Biochemist: How does a nanobody grip a surface that mixes exposed strand backbone, greasy side chains and scattered charges? Any polar group it buries must trade water for a new partner. That is the problem at this site on a VRR-NUC domain containing protein.

The target sequence is MKESEVQRKITLQLEKRGWIVVKLIKTTMNGIPDLMALKDGKTVFIEVKTDNGVTSELQKFRHEKLRSQGFAVYVCTSFDEISLFF

The starting nanobody is QVQLVETGGGLVQTGGSLRLSCKASGRTFSIASVGWFRQAPGKERDFVAKIRLVDGATTYADSVKGRFTISRDNASNMVYLLMNNLKPEDTAVYYCAASHYLSLTLTGTEYFDYWGQGTQVTVSS

Modelled complex:
């Protein structure tokens, strides 16, 4: 399954559960997570990787910067994994 | 900025039991899973077991199924590995590792973001 198809399925599942989902396509920052999920004053970032994809060093750097500010950043390889949290 | 510290290693006779502990500290709120790996002399780090913190779901290497149990205590940021019926081939340095990945099936070392320093387990015959 292509990464874009996984992102779309994750977005739909989160929206069904009341989250606002923003796809981060072009920003001022390289390596930012693919999705930003918003609900009840909380923000969760989601990096989507195909089955065995590894987070790049730039992504790891950006993810740690976000975590240093108190935001959760998860890596997902399928939409089924999202149903566990959201 | 996550630190992992393993304790509980030591010398044990074949057939014996040992419980390893892993204490996580720092920015642990985004950790999705914790696993154990082991490395015998001259060999690569091999996957042992992994637990997903949100729901407690687990996966095990075939060589330890039925003998080892991974568990967690989220309140104390602890993960445990109970090792029963130990064999000489279980002798290794055991490493605790943490991952931001939600998948249970991604068990290679490249999917783990933080590592402890390891604790030695020696099983005598």
């Amino acid at each position: 399954m292509k990464e874009s198809e996984v992102q779309r399925k994750i977005t739909l599942q989160l929206e069904k559960r009341g989250w606002i989902v923003v796809k981060l396509i072009k920003t001022t920052m390289n390596g930012i997570p693919d999705l930003m999920a918003l609900k009840d004053g909380k923000t969760v970032f989601i990096e989507v990787k195909t089955d065995n994809g590894v987070t790049s060093e730039l992504q790891k750097f950006r993810h740690e910067k976000l975590r240093s500010q108190g935001f959760a950043v998860y890596v997902c390889t399928s939409f089924d994994e999202i149903s566990l949290f959201f | 900025q996550v630190q992992l510290v393993e304790t509980g290693g030591g010398l044990v006779q074949t057939g014996g039991s040992l419980r390893l502990s892993c204490k996580a500290s720092g920015r642990t709120f985004s950790i999705a899973s914790v696993g154990w790996f082991r490395q015998a002399p001259g060999k690569e780090r091999d996957f042992v077991a992994k637990i997903r913190l949100v729901d407690g779901a687990t996966t095990y290497a075939d060589s330890v199924k039925g003998r080892f149990t991974i568990s967690r205590d989220n309140a104390s940021n602890m993960v445990y590995l109970l090792m029963n019926n130990l064999k000489p081939e279980d002798t290794a340095v055991y490493y605790c590792a943490a991952s931001h990945y939600l998948s249970l099936t991604l068990t290679g070392t490249e999917y783990f973001d933080y590592w402890g320093q390891g604790t030695q387990v020696t099983v005598s015959s």

Structural biologist: All the structures and binding outcomes we discuss come from prediction, not measurement. Numbering runs sequentially along each chain, without an antibody scheme.

Biochemist: Take the binder mutant S30A+Y101G. What do the original residues do?

Structural biologist: S30 in CDR1 hydrogen-bonds to the target's R67 and V73 backbone. Y101 in CDR3 rests on target V75 and bonds to the G53 and T55 backbone. Predicted affinity is lower, and no reliable pose emerges. Both side-chain hydroxyls disappear, so either loss could be responsible.

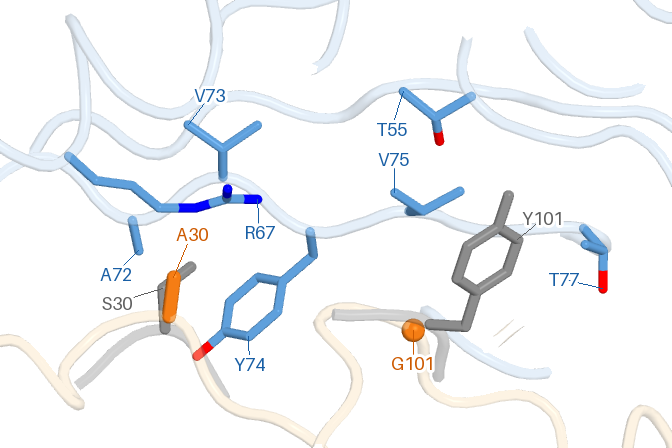
S30A+Y101G near target T55, R67, V73 and V75, with old side chains gray, new ones orange and target residues blue. Each close-up shows one of several predicted models, with close polar atoms joined by dashes; the text goes by what most predictions agree on, which may be fewer bonds.

Biochemist: What about H100Y in CDR3?

Structural biologist: H100 hydrogen-bonds to target R67 and pairs backbones with V75. The mutation is predicted to be advantageous, making this the parent sequence. Y100 loses the R67 bond but keeps the pairing and still lies against the arginine, which a broader aromatic face may suit.

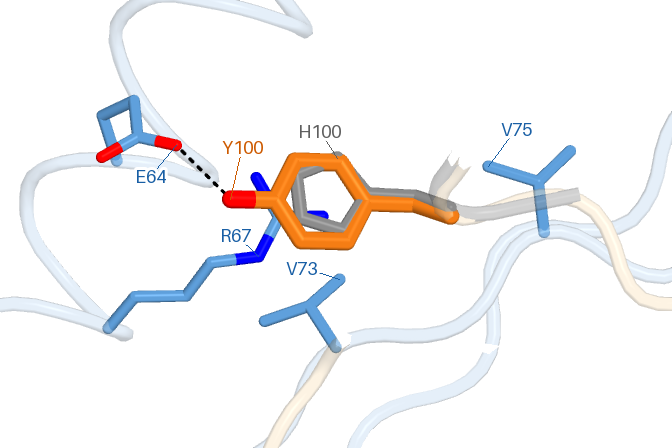
H100Y beside target R67 and V75.

Biochemist: And Y101N, replacing the ring over target V75?

Structural biologist: That tyrosine also bonds to target G53 and T55. Asparagine is expected to reduce affinity, and the pose becomes uncertain. It probably can neither reach those partners nor cover the valine.

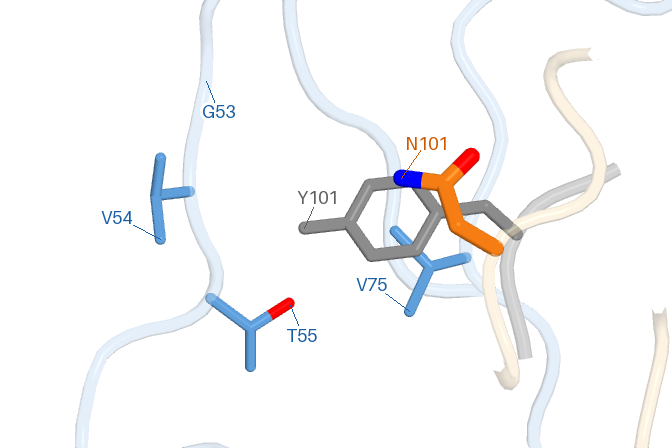
Y101N with target G53, T55 and V75.

Biochemist: How does R27L+Y101I fare?

Structural biologist: R27 in CDR1 leans on target R67 and S68, while Y101 bridges V75 and the neighboring loop. The pair is predicted to be severely damaging, with no dependable pose. Both replacements lack polar tips, but their effects cannot be separated here.

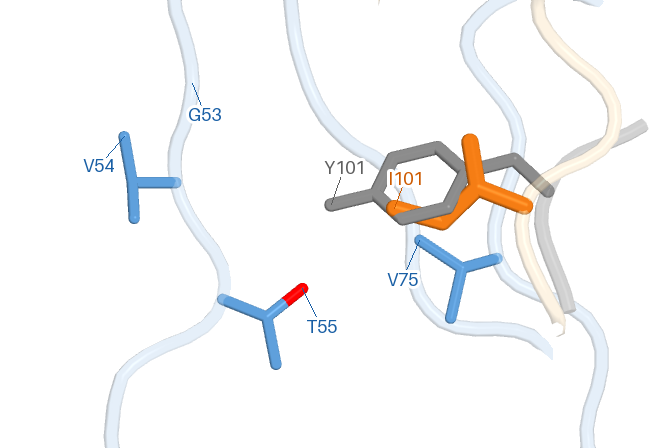
Y101I with target G53, T55 and V75.

Biochemist: Y111Q swaps another CDR3 tyrosine.

Structural biologist: Y111 sits against target N52 and V54, bonding to the N52 backbone. Predicted affinity falls, and the binder's placement is unclear. Glutamine can hydrogen-bond, but presumably cannot replace the ring's flat surface.

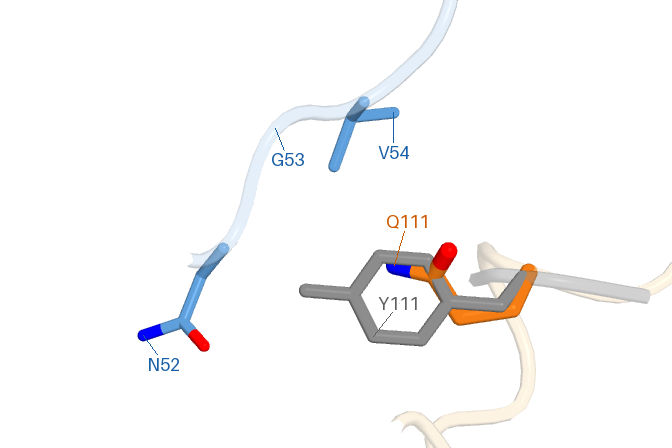
Y111Q near target N52 and V54.

Biochemist: What happens with Y101S+T105R?

Structural biologist: Y101 has its hold on target G53, T55 and V75, whereas T105 in CDR3 has no consistent partner. Together the mutations are expected to enhance affinity, and both enter the parent sequence. S101 only grazes V75, but R105 hydrogen-bonds to target N52. Arginine's reach may offset the lost ring, though neither mutation is isolated.

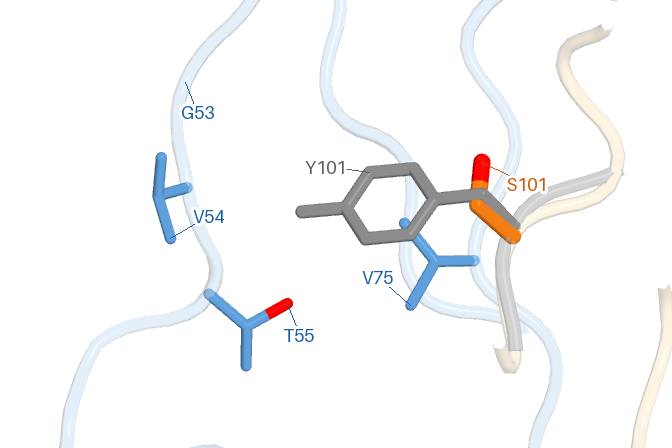
Y101S with target G53, T55 and V75.

Biochemist: Next is a charge reversal in CDR3, E110K.

Structural biologist: E110 lies against the target's V54. The reversal is predicted to be damaging. Lysine keeps that contact, and binder S103 gains a bond to target E81, so the contacts do not explain the decline.

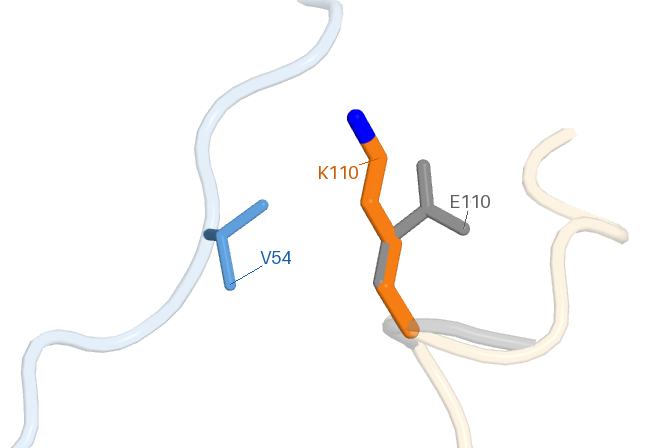
E110K beside target V54.

Biochemist: And R52G in CDR2?

Structural biologist: Binder R52 rests on target L84. Predicted affinity is much lower, without a trustworthy pose. Glycine leaves nothing to cover the leucine and may also loosen the loop.

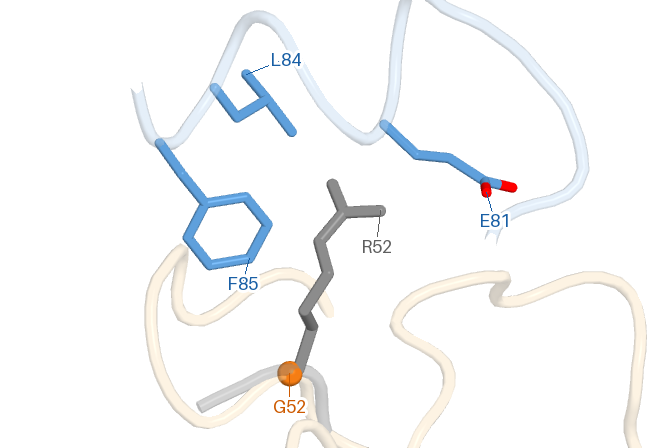
R52G near target E81, L84 and F85.

Biochemist: What of Y100Q+S101I?

Structural biologist: Y100 flanks target R67 and pairs with the V75 backbone, while S101 brushes V75. This mutant is expected to reduce affinity sharply, and its pose is unresolved. Losing the ring or crowding the paired backbone with a branched side chain could each be the cause.

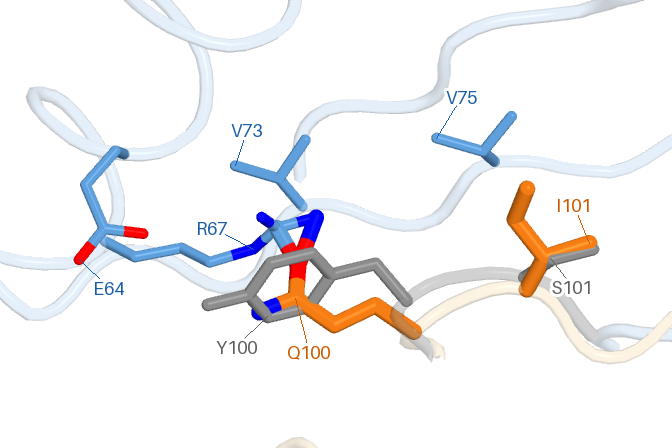
Y100Q+S101I around target R67 and V75.

Biochemist: Suppose we combine S101Y+E110K.

Structural biologist: S101 skims target V75, and E110 touches target V54. The combination is predicted to be advantageous and becomes the parent sequence. Y101 again covers V75 and bonds to the T55 backbone, while K110 stays on V54. Since E110K alone lowers predicted affinity in the same parent, the tyrosine probably supplies the gain.

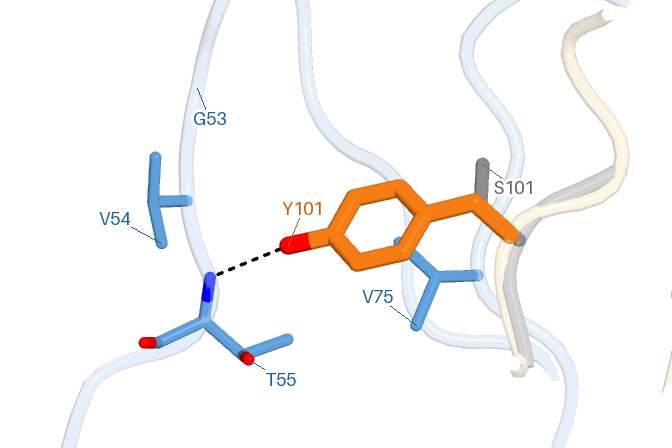
S101Y with target T55 and V75.

Biochemist: Then what does Y101L do?

Structural biologist: It removes that ring on target V75 and the bond to T55. Predicted affinity drops steeply, and no pose is convincing. Greasiness alone seems insufficient. Tyrosine's shape and hydroxyl apparently fit, while small serine may simply avoid getting in the way.

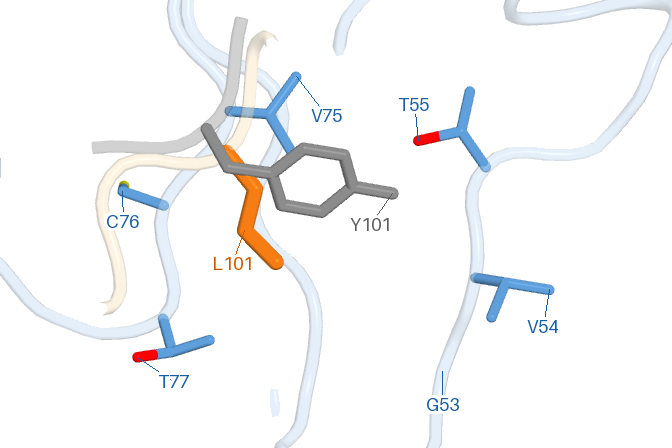
Y101L near target T55 and V75.

Biochemist: And R27L by itself?

Structural biologist: In this parent, R27 forms a salt bridge with target E64 and touches S68. Leucine is predicted to be highly damaging, leaving the pose in doubt. This polar helix face likely needs a long, polar partner. It also means isoleucine need not explain the earlier R27L+Y101I result.

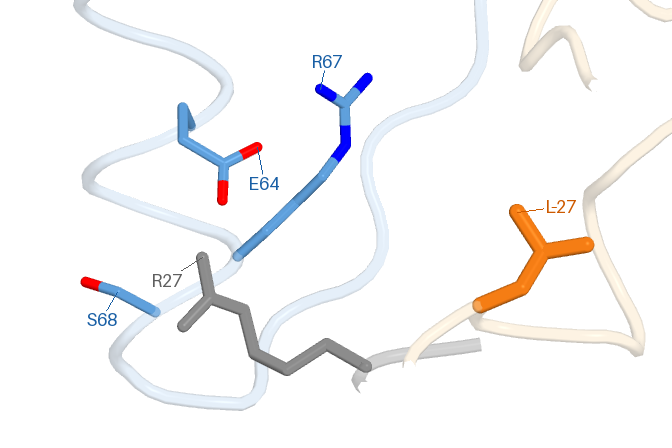
R27L near target E64, R67 and S68.

Biochemist: Y111F removes just a hydroxyl.

Structural biologist: That hydroxyl is the likely donor to the target's N52 backbone, beside the ring's contact with V54. Its removal is expected to reduce affinity. F111 only brushes target G53 and V54, and binder R105 and L106 lose their contacts around N52. The bond may position this whole stretch of CDR3.

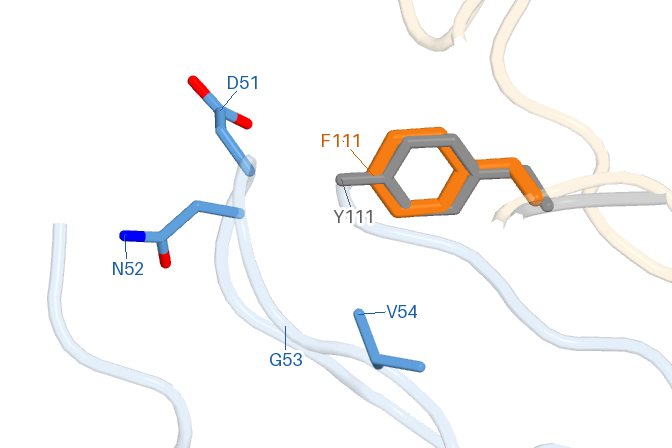
Y111F with target D51, N52, G53 and V54.

Biochemist: How about S33N+Y114K?

Structural biologist: S33 in CDR1 has no steady target contact, and Y114 in CDR3 hydrogen-bonds to target E64. Predicted affinity is higher, so the parent sequence takes both. K114 forms a salt bridge with E64, while binder R27 gives up its own and bonds to the S68 backbone. Charge pairing is a plausible reason, though N33, still without a partner, might help shape its loop.

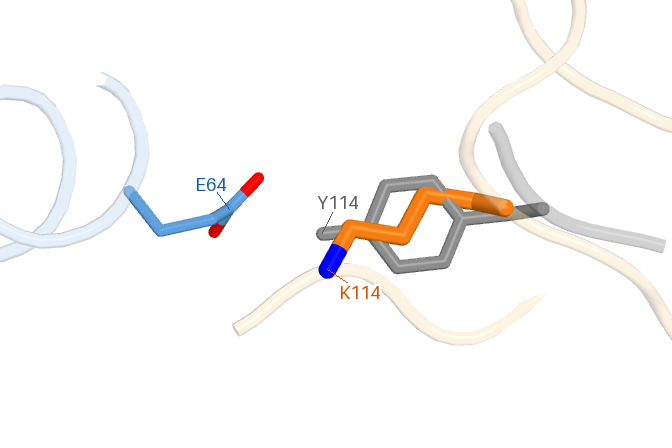
Y114K beside target E64.

Biochemist: S30L+V54W adds bulk to CDR1 and CDR2.

Structural biologist: S30 touches target A72 and bonds to the V73 backbone, and binder V54 meets target L84 and F85. The pair is predicted to be damaging. W54 keeps those contacts, but L30, now against R67 and A72, loses the hydrogen bond. Binder R27 and F29 also lose contacts, suggesting that bulk at one site or both displaces CDR1.

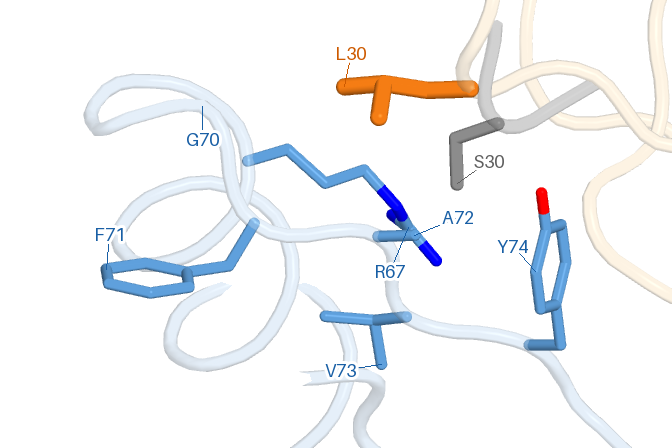
S30L near target R67, A72 and V73.

Biochemist: What about D55N in CDR2?

Structural biologist: D55 lightly touches target L84. Asparagine is expected to enhance affinity and joins the parent sequence. Its own contact remains faint, but binder R52 settles against L84. Removing a negative charge may help beside a greasy helix that also carries E81.

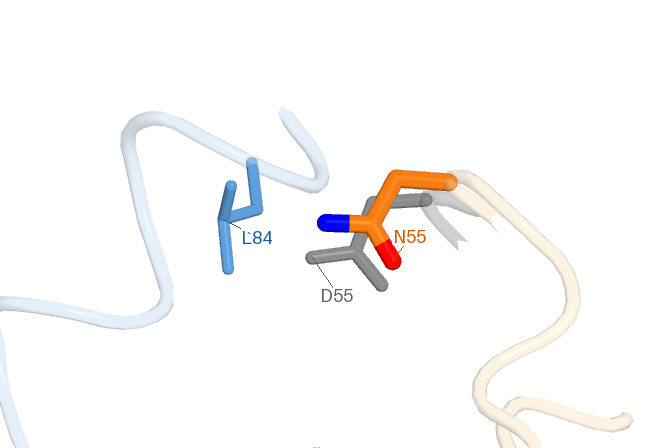
D55N beside target L84.

Biochemist: And S103R+L106Y in CDR3?

Structural biologist: S103 grazes target T77 and E81, and L106 grazes D51, N52 and T77. Predicted affinity is far lower. R103 does bond to T77 and form a salt bridge with E81, and Y106 meets N52 and T77. However, binder A32 and R52 lose target F85, and R105 loses its bond to the D51 backbone. The larger residues may gain local contacts at the expense of overall fit.

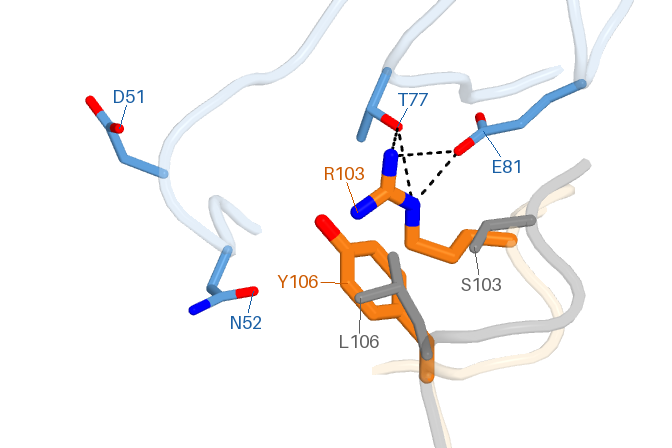
S103R+L106Y among target D51, N52, T77 and E81.

Biochemist: What does A32P do in CDR1?

Structural biologist: A32 nestles against target Y74 and F85. Proline is predicted to be tolerated, with about the same affinity, so the parent sequence stays. It keeps both contacts, and gains nearby, such as binder S30 meeting Y74, may balance losses at R27 and F29.

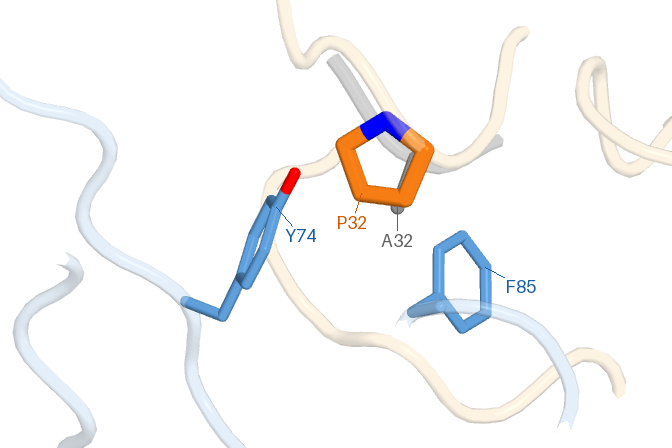
A32P against target Y74 and F85.

Biochemist: Which design comes out best overall?

Structural biologist: The one carrying S33N+D55N+H100Y+T105R+E110K+Y114K. Its predicted affinity is far higher than at the start, and its interface is modelled with confidence.

Its sequence is QVQLVETGGGLVQTGGSLRLSCKASGRTFSIANVGWFRQAPGKERDFVAKIRLVNGATTYADSVKGRFTISRDNASNMVYLLMNNLKPEDTAVYYCAASYYLSLRLTGTKYFDKWGQGTQVTVSS

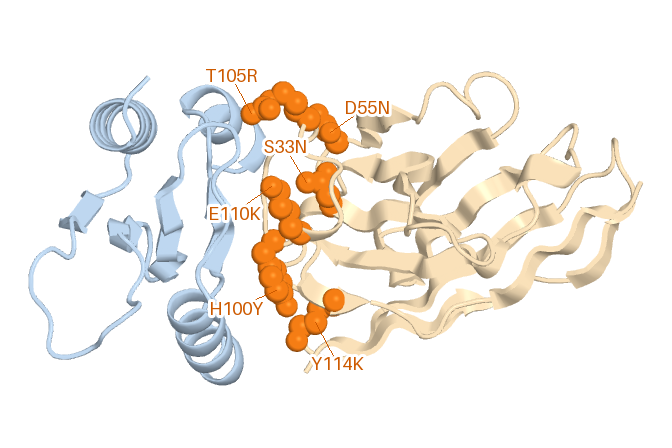
The whole final complex, with the target pale blue, the binder pale orange and side chains that differ from the start as orange spheres.

Biochemist: So what does this target want from a binder?

Structural biologist: The predictions favor a CDR3 whose backbone pairs with target V75 through Y100 and L102, with an aromatic ring against R67. Tyrosines at binder 101 and 111 supply both flat surfaces and bonds to the target's loop backbone. Binder F29 covers target G70 to A72, while A32, R52, V54 and L102 cover the hydrophobic patch of Y74, L84 and F85.

Around that core, they favor arginine at binder 27, small polar serine at 30 and neutral asparagine at 55. R105 reaching target N52 and K114 pairing with E64 also fit, although each arrives with another mutation. They disfavor leucine at binder 27 or 101, glycine at 52, removing the hydroxyl at 111, and adding bulk in pairs at 30 and 54 or at 103 and 106.